# Nanobody designs against a plasmid maintenance system killer protein

The target was the plasmid maintenance system killer protein from the Terrabacteria group.

Target sequence, possibly a single domain: MAFERQAYKRLDILEAAPNKEALMQLPSNRFEALSGDRKGQYSIRINNKWRICFNWPDDSPTPFNIEIVDYH

Starting nanobody, numbered sequentially: QVQLQESGGGLVQAGGSLRLSCAASGSISSILRMGWYRQAPGKQRELLASINRVGKTYYADSVKDRFTISRDNAKNTVYLQINSLKPEDTAVYYCNSQVILIGKPSEDYWGQGTQVTVSS

The predicted pose of the binder on its target:
């Protein structure tokens, strides 16, 4: 199955979420707060290889700096 | 890459209406959001409205009672209905798309703009 279908499904989940707490409540997201060079960012899982990373501070109504990241 | 083409601007009398269109082409499946901005001479470009992949909309407070964003997925086209126009709405109106990329942050693509001029 194409990576695109998996990625767009997860992008739609991200874009529909009212806040980052809603993302945390879906276990398949594997929600993480990131550290190190990406401190202040979060991620949700696309598959074993790819995640979606983003910023979502408490005062923002939507996520931003959305990026698909390879975890090799 | 995404290309954006605006249309629908023009000269209109105060109190009138216009419907702006933005047709997207190219890598359209990677679009996260589309939106409308405007810029009047001597002013900063301002976000007016946006619509995301799932149809959620946003409106700036200054326009939310007069402007409506909508999308026709079959035509890959986003519209801005602008009603009860005032001379202070005179500006160049820009379509924007934000596009997801692999391995780097999302990018913005812009149309060339369409002029809206509101006479008293």
């Amino acid at each position: 199955m194409a990576f695109e279908r998996q990625a767009y499904k997860r992008l739609d989940i991200l874009e529909a979420a009212p806040n980052k707490e809603a993302l945390m409540q879906l276990p398949s997201n594997r929600f993480e707060a990131l550290s190190g060079d990406r401190k202040g960012q979060y991620s949700i899982r696309i598959n074993n290889k790819w995640r979606i990373c983003f910023n979502w501070p408490d005062d923002s109504p939507t996520p931003f700096n959305i990026e698909i990241v390879d975890y090799h | 890459q995404v290309q954006l083409q605006e249309s629908g601007g023009g000269l209109v009398q105060a109190g009138g209406s216009l419907r702006l269109s933005c047709a997207a082409s190219g890598s359209i499946s990677s679009i996260l959001r589309m939106g409308w901005y405007r810029q009047a001479p001597g002013k900063q470009r301002e976000l007016l409205a946006s619509i995301n992949r799932v149809g959620k909309t946003y409106y700036a407070d200054s326009v939310k009672d007069r402007f409506t964003i909508s999308r026709d997925n079959a035509k890959n086209t986003v519209y801005l209905q602008i009603n009860s126009l005032k001379p202070e709405d005179t500006a160049v109106y820009y379509c924007n798309s934000q596009v997801i990329l692999i391995g780097k942050p999302s990018e913005d693509y812009w149309g060339q703009g369409t002029q809206v001029t509101v006479s008293s």

All structures and all gains, losses and neutral effects described here were computed rather than measured.

## 1. R33K

With R33K, predicted binding stayed about where it was, and the starting design remained the incumbent. In CDR1, R33 had formed a salt bridge with target E15 and a hydrogen bond to the target P63 backbone. Lysine made no lasting contact, although a new bond from binder K56 to the target A16 backbone may have compensated.

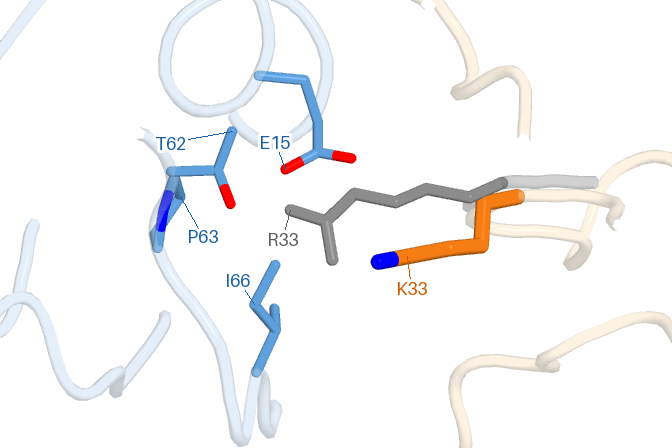
R33K with target E15, T62, P63 and I66, showing the old side chain in gray, the new in orange and target residues in blue. Throughout, dashed lines are the polar contacts of just the one model drawn; the text goes by what most predictions agree on, which may be fewer bonds.

## 2. L32P

With L32P in place, the nanobody was predicted to bind worse than the incumbent. L32 had rested against target L11 and I66, whereas the proline design could not be placed reliably. Proline may have distorted CDR1 or removed useful hydrophobic contact.

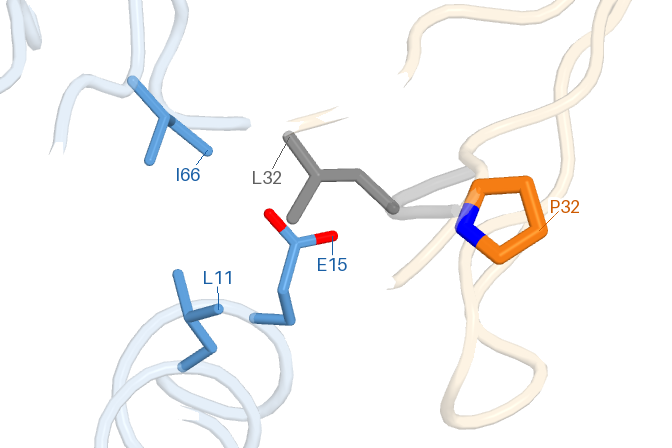
L32P with target L11, E15 and I66.

## 3. N52D

Recognition of the target was expected to deteriorate sharply with N52D. In CDR2, N52 had lain against target E15 and hydrogen-bonded to its backbone. No dependable binding geometry emerged for aspartate, which lacks the amide donor and may have been repelled by the glutamate.

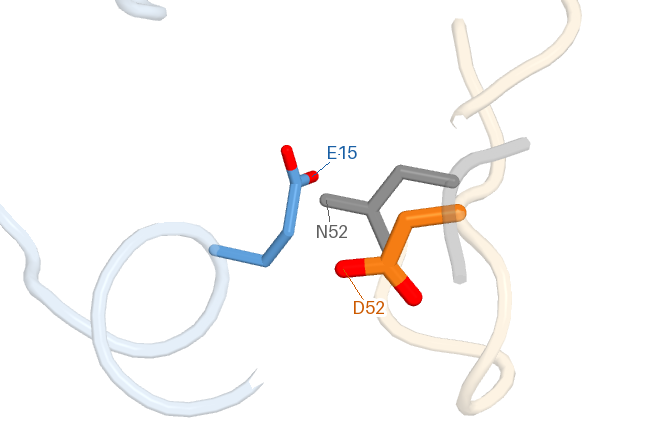
N52D with target E15.

## 4. R53L+L101R

On this prediction, R53L+L101R weakened binding. Binder position 53 exchanged packing against target Y8 and a salt bridge with D12 for simple contact with D12 and E15. Binder position 101 only grazed target I68, before and after. The lost charge pair was a plausible cause, but this design did not separate the replacements.

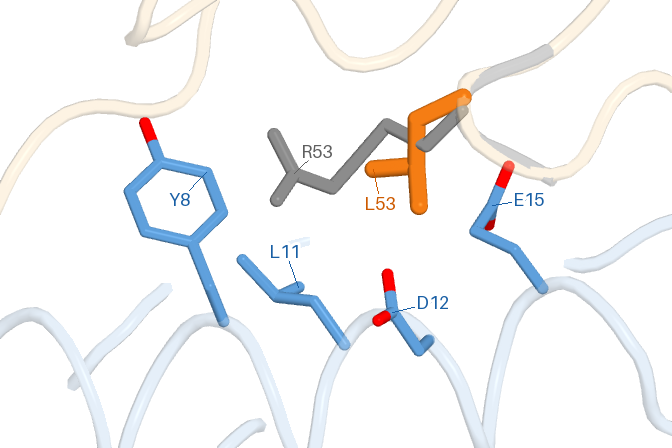
R53L with target Y8, L11, D12 and E15.

## 5. G103N

Carrying G103N, the nanobody was predicted to bind more readily and became the incumbent. This CDR3 position kept its main-chain hydrogen bond with target I68 and added a bond to the D70 backbone. Binder L101 also gained a main-chain bond with target I68, suggesting better pairing along that strand.

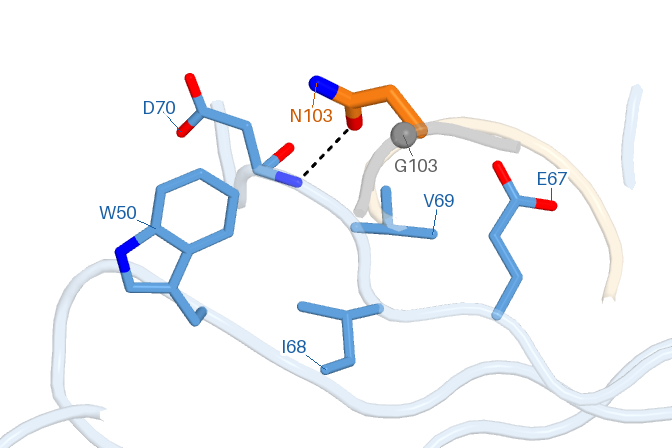
G103N with target W50, E67, I68, V69 and D70.

## 6. S29N

As for S29N, computed binding stayed about level, and the incumbent was retained. S29 had both touched and hydrogen-bonded to target Y8. Asparagine kept only the packing, while binder R53 gained contact with target E15, so the hydrogen bond appeared dispensable.

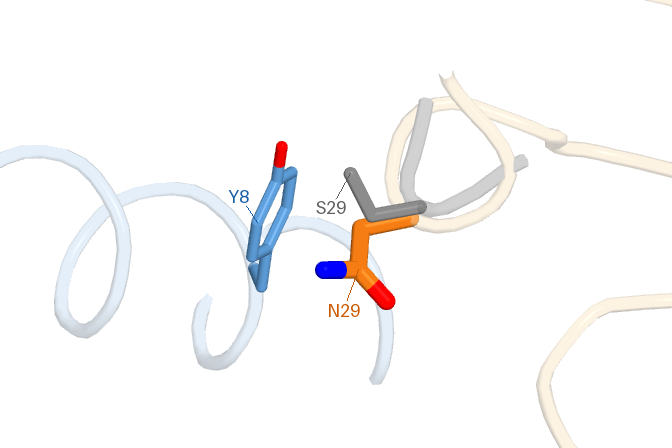
S29N with target Y8.

## 7. I100V

With I100V in place, modelled binding improved, and the replacement joined G103N in the incumbent. Valine, like isoleucine, nestled against target L11, I66, E67 and I68. Binder R53 shifted from target Y8 to E15, and binder R33 lost its bond to target P63. The smaller branched side chain may have fitted this largely hydrophobic patch more comfortably, although its unchanged partners left the cause uncertain.

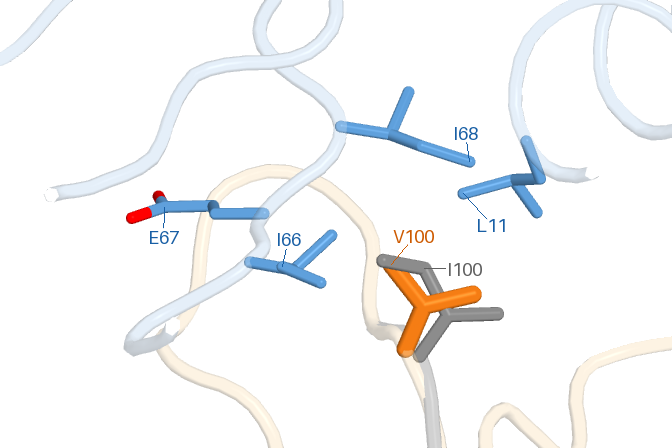
I100V with target L11, I66, E67 and I68.

## 8. L101I

Recognition was predicted to deteriorate with L101I. The main-chain bond to target I68 persisted, and binder R33 regained its bond to target P63, so the contacts did not explain the decline.

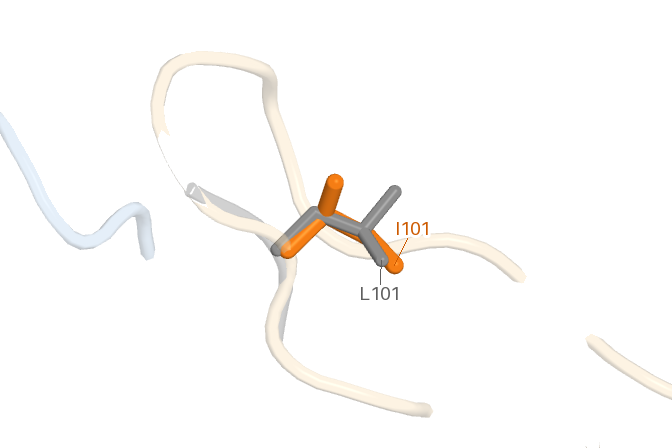
L101I, with no target residue near enough to be drawn.

## 9. N52Y

On this prediction, N52Y made binding much weaker. Tyrosine lost the hydrogen bond to the target E15 backbone and merely brushed E15 and T62. Binder R53 moved from target L11 and E15 to Y8, and binder V54 left target A16. The bulky ring probably displaced CDR2 from its seat on the helix.

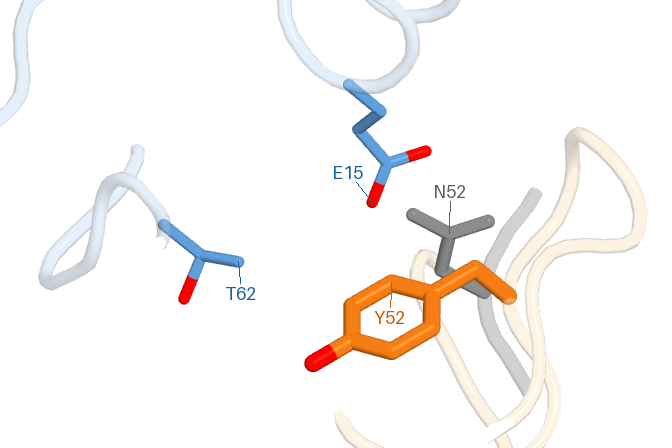
N52Y with target E15 and T62.

## 10. V54D

The design bearing V54D was expected to bind far less readily. Valine had fitted against target D12, E15 and A16, whereas aspartate scarcely reached A16, and binder S29 lost its packing against target Y8. A carboxylate was probably repelled by this acidic face of the helix.

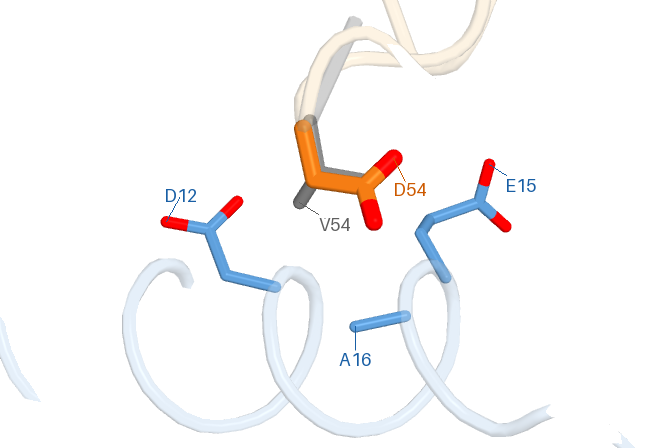
V54D with target D12, E15 and A16.

## 11. N52S+I102V

For N52S+I102V, predicted binding got worse. Serine lost the bond to the target E15 backbone, which binder K56 engaged instead, while V102 retained isoleucine's contacts with target W50 and I68. Serine may have been too short to substitute for asparagine, but neither replacement was tested alone.

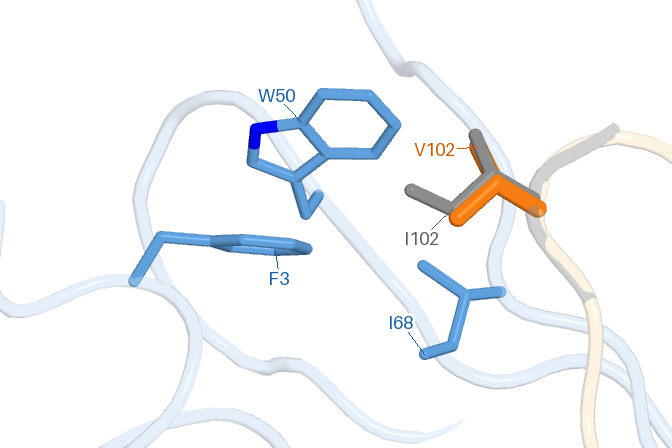
I102V with target F3, W50 and I68.

## 12. K56R

With K56R in place, the nanobody was predicted to bind about as well as the incumbent, which was kept. Arginine preserved the hydrogen bonds to the backbone of target A16 and A17 but lost the packing against A16. Either long, basic donor seemed adequate at the end of this helix.

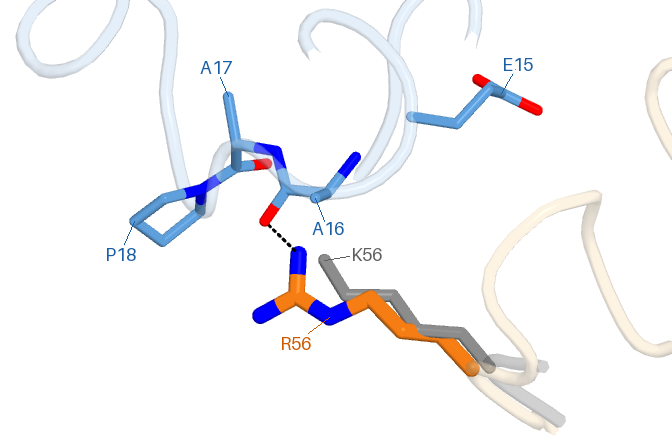
K56R with target E15, A16, A17 and P18.

## 13. K104N+S106V

Modelled recognition deteriorated when K104N+S106V was made. Binder position 104 still bonded to target E67 through its own backbone, but position 106 traded a main-chain hydrogen bond with target I66 for packing. Reduced strand pairing could have been responsible, as could removal of a positive charge near target E67; contacts in CDR1 and CDR2 also shifted.

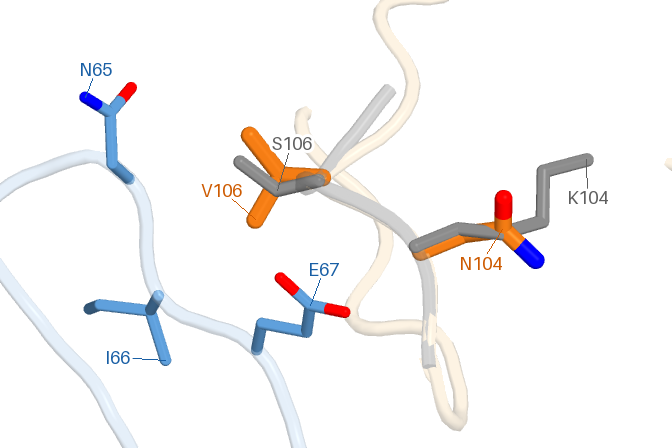
K104N+S106V with target N65, I66 and E67.

## 14. S29N+T57L

On this prediction, S29N+T57L strengthened binding, and both replacements entered the incumbent. N29 leaned against target Y8 as serine had, and binder position 57 made no persistent target contact with either side chain. The contacts therefore offered no explanation. S29N had been neutral in an earlier background, which hinted at a role for T57L, but that replacement was not tested alone.

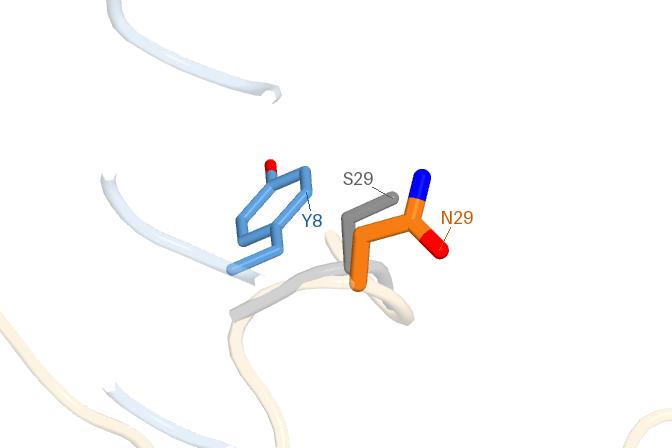
S29N with target Y8.

## 15. I102L+K104R

Carrying I102L+K104R, the nanobody was expected to bind much as before, and the incumbent stood. L102 kept the contacts with target W50 and I68 and also reached F3, while R104 retained the backbone-mediated bond to target E67. The added aromatic contact brought no evident benefit in this combination.

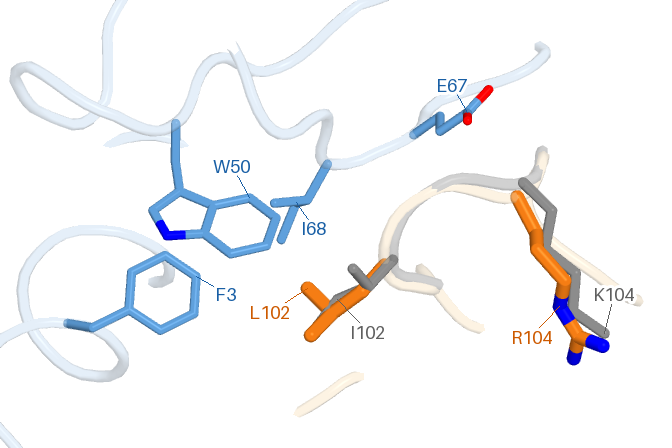
I102L+K104R with target F3, W50, E67 and I68.

## 16. R53L

When it came to R53L alone, predicted binding worsened. Arginine had lain across target L11 and E15 and formed a salt bridge with D12; leucine only touched D12 and E15. Among other shifts, binder K56 lost its bond to target A16. Together with design 4, this suggested that the acidic helix favored a positive charge here.

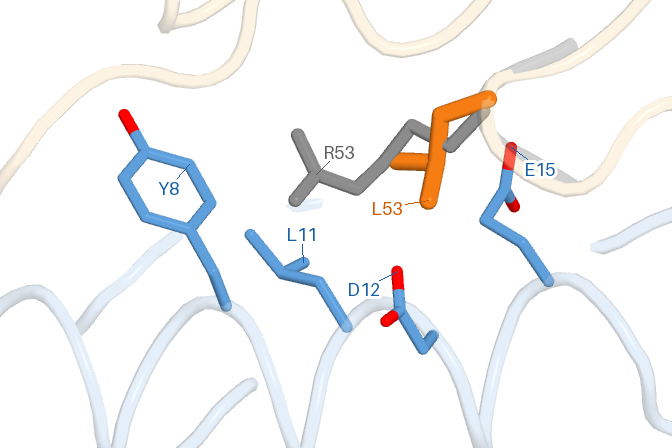
R53L with target Y8, L11, D12 and E15.

## 17. I102M

Recognition was predicted to continue essentially unaltered with I102M, which was not carried forward. Methionine added target F3 to the existing contacts with W50 and I68, while binder R33 lost its salt bridge with target E15. This aromatic and aliphatic patch appeared to accept hydrophobic side chains of differing shape.

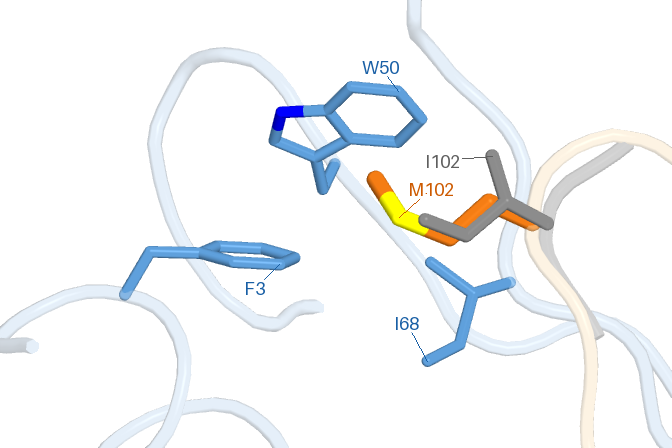
I102M with target F3, W50 and I68.

## 18. N29V+L32K

On this prediction, N29V+L32K made binding much weaker. Valine retained little of asparagine's contact with target Y8. Lysine kept leucine's contact with target I66 and gained a salt bridge with E15, from which binder R53 withdrew. Reduced Y8 contact or the cost of burying a charge may have outweighed the new ion pair, but the replacements were not separated.

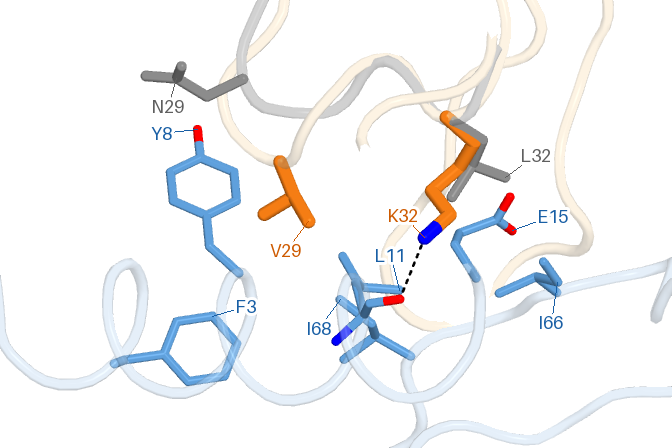
N29V+L32K with target F3, Y8, L11, E15, I66 and I68.

## The resulting design and the target's preferences

Design 14 was the best overall. It carried S29N+T57L+I100V+G103N, had a confidently modelled interface and was predicted to bind far better than the starting nanobody.

Final sequence: QVQLQESGGGLVQAGGSLRLSCAASGSINSILRMGWYRQAPGKQRELLASINRVGKLYYADSVKDRFTISRDNAKNTVYLQINSLKPEDTAVYYCNSQVVLINKPSEDYWGQGTQVTVSS

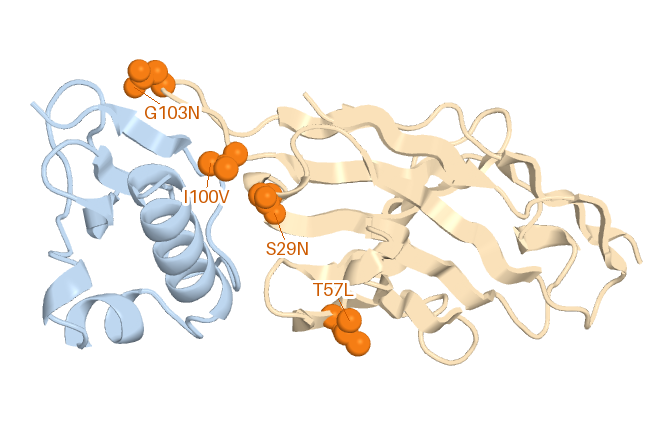
The final complex, with the target in pale blue, the binder in pale orange and side chains differing from the start as orange spheres.

Against the target's acidic helix, the predictions favored a CDR2 with a compact amide at 52, arginine at 53 to pair with target D12, a small hydrophobic residue at 54, and lysine or arginine at 56. Along the target strand from I66 to D70, they favored main-chain hydrogen bonding by CDR3, with valine at 100, leucine at 101, asparagine at 103 and a hydrophobic residue such as isoleucine or methionine at 102. In CDR1, they favored leucine at 32 and accepted serine or asparagine at 29, while the R33 salt bridge seemed dispensable. Leucine at binder position 57 accompanied a gain without a clear structural role.

The predictions most strongly disfavored aspartate at binder position 52 or 54, a bulky ring at 52, and N29V+L32K. They also argued against proline at 32, leucine at 53, isoleucine at 101, and the pairs N52S+I102V and K104N+S106V.